The target is a MerR family DNA-binding transcriptional regulator from Sphingomonadales.

Target sequence: MAAPGAKASGALRTIGEVSAETGLPHHVLRYWETRFPALKPLTRAGNRRYYRAEDVLLVRRIDALLNREGYTIRGVQQLLLAESKASGDDPLATLRAIRDALAAALAADGR

Starting minibinder sequence: SDKARKRALRKEIRETKTALSELKELMDRAAARLERGRRREEAGETEGPAGRPERQYVALLAGLYRIAQKTYASGQRALAELKRAVS

Predicted starting complex, target first:
Amino acid sequence: MAAPGAKASGALRTIGEVSAETGLPHHVLRYWETRFPALKPLTRAGNRRYYRAEDVLLVRRIDALLNREGYTIRGVQQLLLAESKASGDDPLATLRAIRDALAAALAADGR
Amino acid sequence: SDKARKRALRKEIRETKTALSELKELMDRAAARLERGRRREEAGETEGPAGRPERQYVALLAGLYRIAQKTYASGQRALAELKRAVS
Repeated sequence: MAAPGAKASGALRTIGEVSAETGLPHHVLRYWETRFPALKPLTRAGNRRYYRAEDVLLVRRIDALLNREGYTIRGVQQLLLAESKASGDDPLATLRAIRDALAAALAADGR
Repeated sequence: SDKARKRALRKEIRETKTALSELKELMDRAAARLERGRRREEAGETEGPAGRPERQYVALLAGLYRIAQKTYASGQRALAELKRAVS
């Protein structure tokens, strides 16, 4: 099953396949797993990491934010956390979460 | 209750709108600082990458602003749905 470079959208990918597709080294991908809680690839027998399609999309997004849009790692963490909280089913809870994130950002500016 | 939920939702929508306005002013001030720094850099008055931390800060603010705008719109839709459910 050696498909040429492009896999079906839902296929799992090994860390090596993700590295080849994104141009990111293995150690960078492993480091991001420790820094970004939303990046949680599956672990199977033999302790191999398997990235779901959503994990690969997240990796590509983190790469764009850090390397093209000028975010720091902490900035990406803050952005992803805010997005996660804004994705809830309860509009009241999501409004409260975003208000708190904005307040934290505003308080940090005066430093 | 539906009344309590509507009241809480109105309160949070209002507070989010206020925070968005404050963030917009902050972004405008930061953008002005970036523009002044860029003009000084072009004139040779500063050394090194004086604007990099400010650019990173503005990028974060812009990202949060976009998320907050979407959340505000979603909150308004939720309130409208509650109003329709009782009419």

All structures and binding outcomes here are computer predictions, not measurements.

What do E41R and L60F do to affinity for the target? They are predicted to reduce it. Neither this variant, mutated once in each helix, nor the starting design docks convincingly, so contacts cannot explain the drop. The starting design remains the template, the best design so far, on which each step builds.

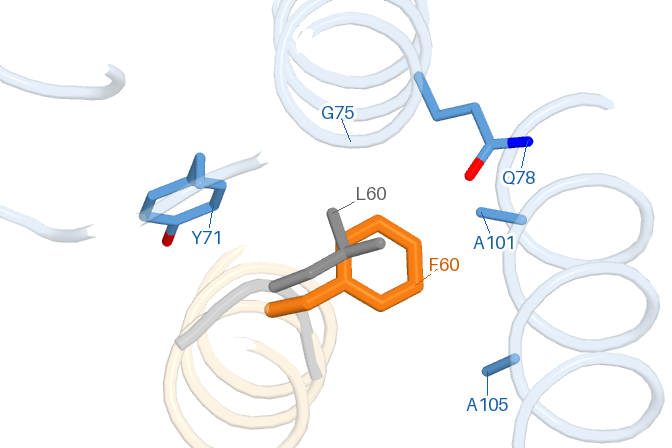
L60F near target Tyr71, Gly75 and Gln78, with the old side chain gray, the new one orange and target residues blue. Each close-up shows one of several predicted models, with close polar atoms joined by dashes; the text follows the consensus of the predictions, so the two can differ.

Do A19W and A59F compromise binding? No, predicted binding is about the same. The variant does settle on the target, with Trp19 of the binder's first helix against target Leu92 and Arg96, while Phe59 in the second finds no steady partner. Neither mutation is kept.

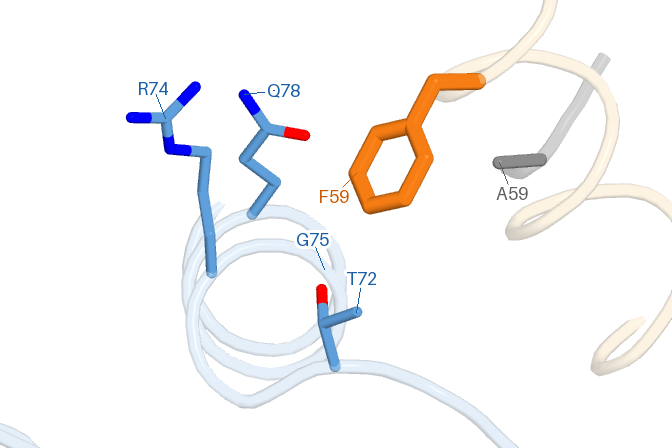
A59F near target Thr72, Arg74, Gly75 and Gln78, with the old binder overlaid on the new pose.

Do L60Y and I67Y favour or disfavour binding? They disfavour it in the model. Two aliphatic side chains in the second helix become larger, more polar rings, but no reliable placement emerges to show why that hurts. The template stands.

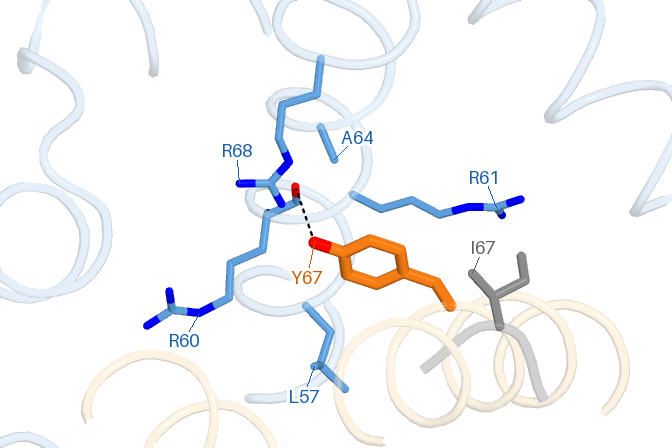
I67Y near target Arg60, Arg61 and Ala64, overlaid on the new pose.

How do E22Q, G63K and G75E affect affinity? They are expected to lower it. The binder loses a negative charge in its first helix and trades two glycines for charged residues in its second. Docking remains uncertain, and the mutations are dropped.

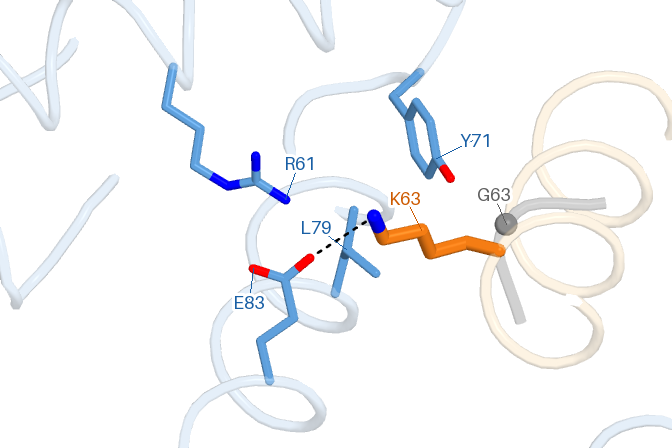
G63K near target Arg61, Tyr71, Leu79 and Glu83.

Is binding compromised by A8F and A19Y? Yes, it is predicted to suffer. Two first-helix alanines become aromatic without giving the binder a definite seat on the target. The cause is unclear, and neither is kept.

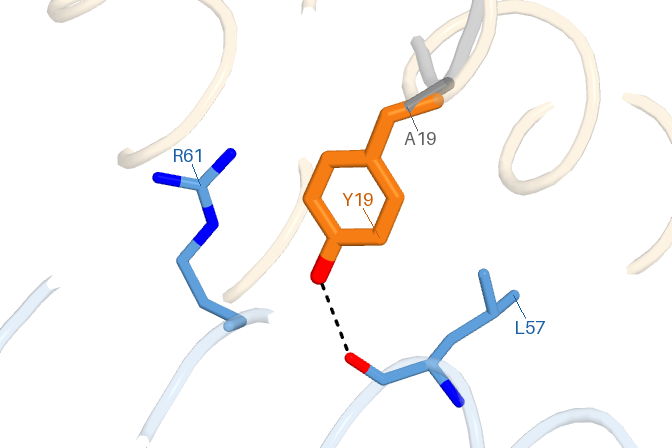
A19Y near target Leu57 and Arg61, overlaid on the new pose.

Do E12V, L26R and L60I work for or against binding? Against it, by prediction. The first helix swaps a charge for a hydrophobic group at one position and does the reverse at another, but there are no trustworthy contacts to interpret. The template is unchanged.

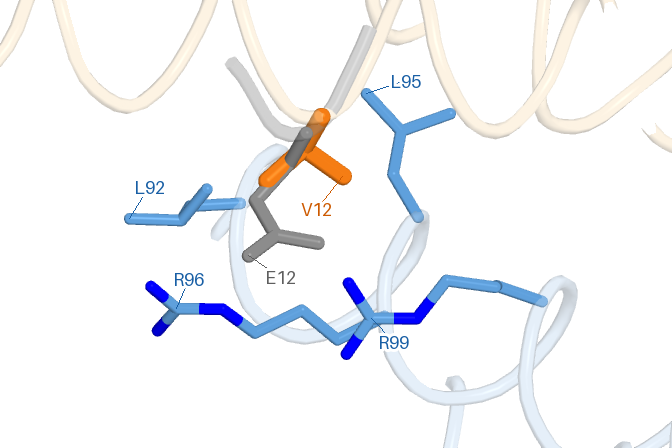
E12V near target Leu92, Leu95, Arg96 and Arg99.

What do A59G, T71Y and Y72I do to affinity? They raise predicted affinity greatly. The binder now docks clearly, with its Tyr71 against target Thr94 and Ile98, while its Gly59 and Ile72 make no lasting contact. The new ring may help, but so may indirect effects on how the binder's helices sit, and this step cannot separate them. All three mutations enter the template.

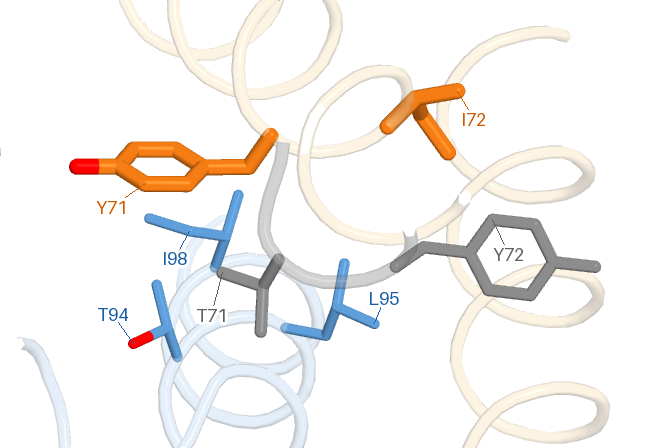
T71Y and Y72I with target Thr94, Leu95 and Ile98, overlaid on the new pose.

Do Q56R, Y57F and L60F weaken binding? No, modelled binding is intact. Binder Phe57 still rests on target Ala105 and Asp109, though it lacks tyrosine's hydrogen bond to the Ala105 backbone. As the binder shifts, its Phe60 also reaches Ala105, while its Arg56 stays unengaged. Gains and losses may cancel, and the template stays.

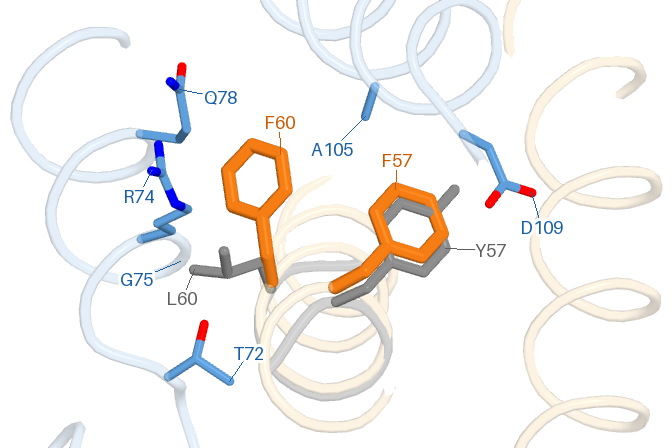
L60F and Y57F near target Gly75, Ala105 and Asp109, overlaid on the new pose.

Are Y57R and A78M favourable or unfavourable for binding? Neither, the model suggests. Binder Arg57 gives up target Ala105 for a salt bridge to Asp109, and Met78 meets target Pro91 as alanine did. The binder moves, bringing its Leu60 and Leu61 onto Ala105 and ending Glu15's packing against target Leu92. This apparently even trade is not adopted.

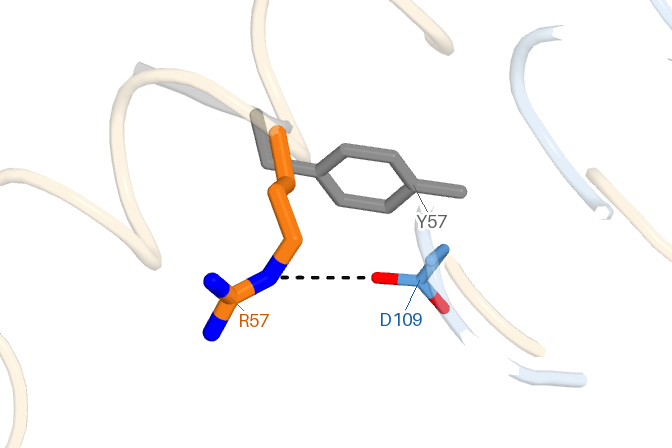
Y57R with target Asp109, overlaid on the new pose.

What happens to affinity with L23V, A30Y and P49L? It is predicted to fall sharply, and reliable docking is lost. In the template, Leu23 lies against target Ile98 and Arg99, Ala30 grazes target Leu102 and Leu106, and Pro49 meets target Asp109. Valine may be too short or tyrosine too bulky, though no single cause is isolated. All are discarded.

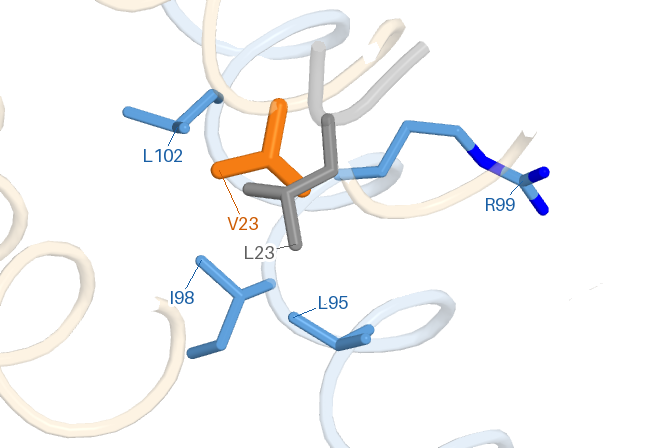
L23V near target Leu95, Ile98, Arg99 and Leu102.

Do L20V, L60K and A62F compromise binding? No, computed binding holds about level. Binder Val20 preserves leucine's contact with target Leu95, suggesting that a smaller hydrophobic group suffices there. Binder Lys60 only brushes target Tyr71, and Phe62, like the alanine before it, has no steady partner. The template is retained.

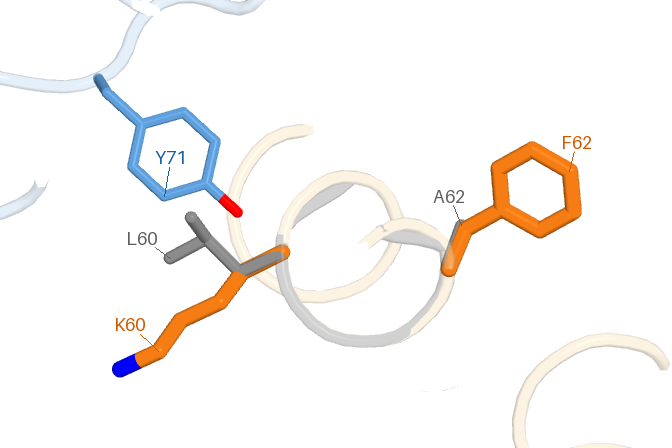
L60K and A62F with target Tyr71, overlaid on the new pose.

Do E15L, P49E and A78P favour or disfavour binding? They are predicted to do neither. Binder Leu15 still touches target Leu92 but cannot form glutamate's salt bridge to Arg96, while binder positions 49 and 78 release target Asp109 and Pro91. Perhaps in compensation, the binder shifts so that its Tyr71 meets target Leu95 and hydrogen-bonds to the Pro91 backbone. Nothing is carried forward.

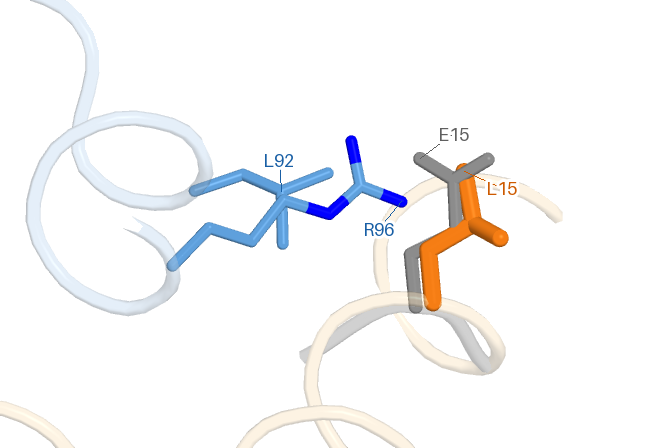
E15L with target Leu92 and Arg96, overlaid on the new pose.

What do R33G, A50G and A62L do to affinity? They reduce it in the model. Binder Arg33 forms a salt bridge with target Asp109, which Gly33 scarcely reaches, while binder positions 50 and 62 make little or no contact either way. The lost charge pair is a plausible cause, and two glycines may also loosen the helices. The template stands.

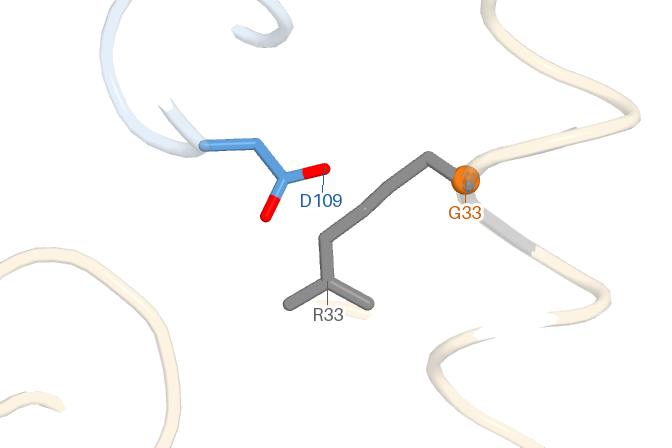
R33G with target Asp109, overlaid on the new pose.

Is binding compromised by A19G, L26F and R33Y? Yes, severely, according to the prediction, and the binder no longer finds a clear position. In the template, Ala19 touches target Leu95, Leu26 nestles among target Arg99, Leu102, Ala103 and Leu106, and Arg33 pairs with target Asp109. Disturbing all three probably undermines the first helix's fit, and the variant is dropped.

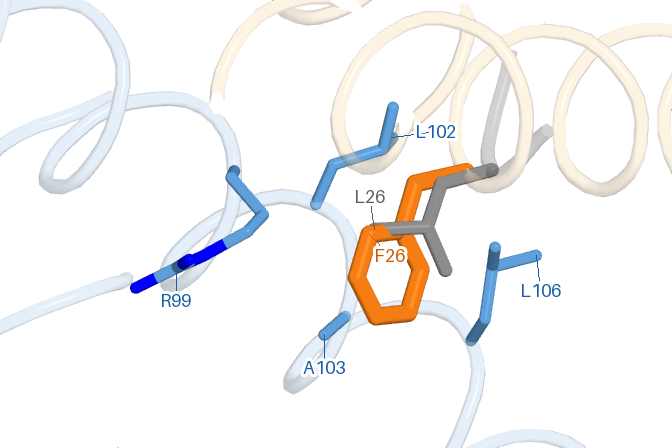
L26F with target Arg99, Leu102, Ala103 and Leu106, the variant overlaid on the earlier pose.

Do E15L, Y57F and Y71T work for or against binding? They are predicted to favour it. Binder Leu15 offers target Leu92 a hydrophobic partner, and Phe57 stays on target Ala105 and Asp109, although the Arg96 salt bridge and Ala105 hydrogen bond are lost. The restored binder Thr71 touches target Leu95 as well as Thr94 and Ile98. Elsewhere, binder Ala30 gains packing against target Leu102 as Leu64 loses it, and binder Leu60 reaches target Tyr71. E15L and Y57F each appeared in a neutral step, so the gain may depend on threonine or on the combination. This becomes the template.

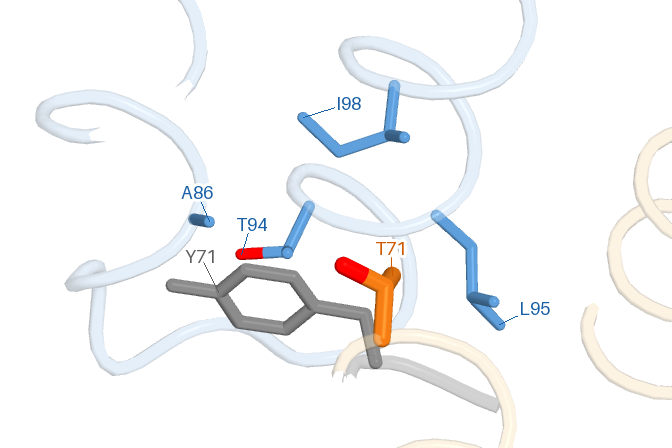
Y71T with target Ala86, Thr94, Leu95 and Ile98, overlaid on the new pose.

How do A19T, I67V and G75S affect affinity? They lower expected affinity. Binder Thr19 adds contacts with target Arg96 and Arg99, and Ser75 sits more firmly on target Leu95. However, the shorter Val67 loses target Ala82, and binder Ala30 leaves target Leu102. Lost packing, or hydroxyls beside the nonpolar Leu95, may outweigh the additions. None is kept.

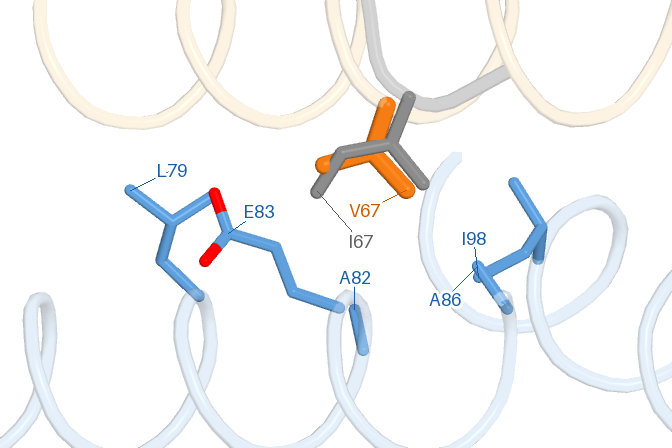
I67V near target Leu79, Ala82, Glu83 and Ile98.

Do Q56P, F57I and L60S compromise binding? Yes, modelled binding weakens. Binder Pro56 loses glutamine's contact with target Thr72 and its hydrogen bond to the Gly70 backbone. Binder Ile57 loses target Ala105, and Ser60 keeps target Tyr71 but not Gly75 or Gln78. Target Leu102 also trades binder Ala30 for Leu64. The smaller side chains seem to cover this patch less well, and the template stays.

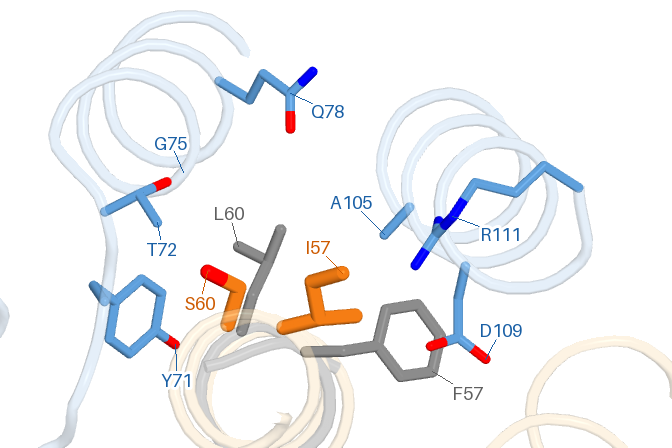
L60S and F57I near target Tyr71, Gly75, Gln78, Ala105 and Asp109.

Do E12M and G59A favour or disfavour binding? They favour it in the model. Binder Met12 reaches target Leu92, where glutamate had no stable contact. Binder Ala59 keeps its backbone hydrogen bond to target Tyr71 and now also rests against that residue. Either added nonpolar contact could explain the gain, and both mutations are kept.

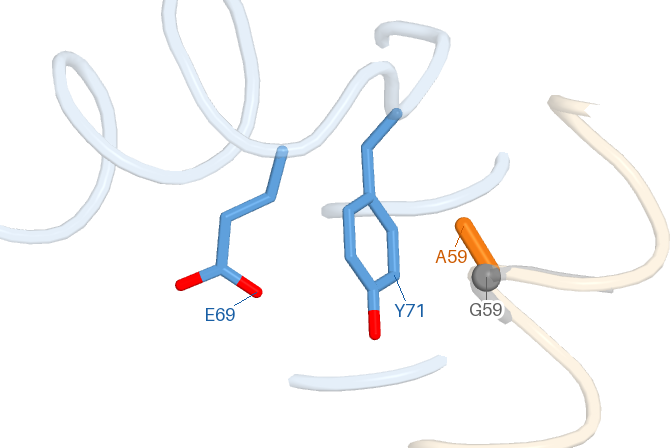
G59A with target Glu69 and Tyr71.

This last variant is the best overall, with far better predicted binding than the start. It carries E12M, E15L, Y57F and Y72I, since binder positions 59 and 71 have returned to their original residues.

Final sequence: SDKARKRALRKMIRLTKTALSELKELMDRAAARLERGRRREEAGETEGPAGRPERQFVALLAGLYRIAQKTIASGQRALAELKRAVS

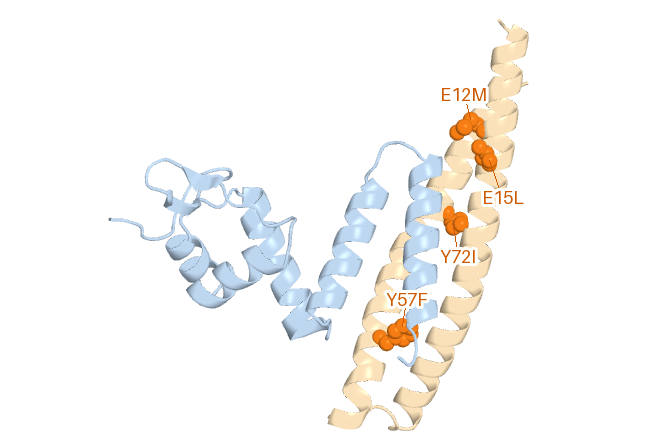
The final complex, with the target pale blue, the binder pale orange and side chains that differ from the start as orange spheres.

The predictions favour a binder that covers the target's hydrophobic stripe of Leu92, Leu95, Ile98 and Leu102 with nonpolar side chains. On the binder's first helix, that means Met12, Leu15, Leu23 and Leu26, leucine or valine at 20, and small alanines at 19 and 30. Salt bridges flank this packing, from binder Glu22 to target Arg99 and from binder Arg33 to target Asp109.

On the second helix, they favour Gln56, Ala59 and Leu60 around target Tyr71 and Thr72, an aromatic ring at 57 against target Ala105, and Ile67 and a compact Thr71 against target Ile98. Binder Ile72 is retained, though any benefit appears indirect. They argue against glycine at binder positions 19 and 33, bulky rings at 26 and 30, and shorter side chains at 23, 60 and 67, with the caution that each was tried only alongside other mutations.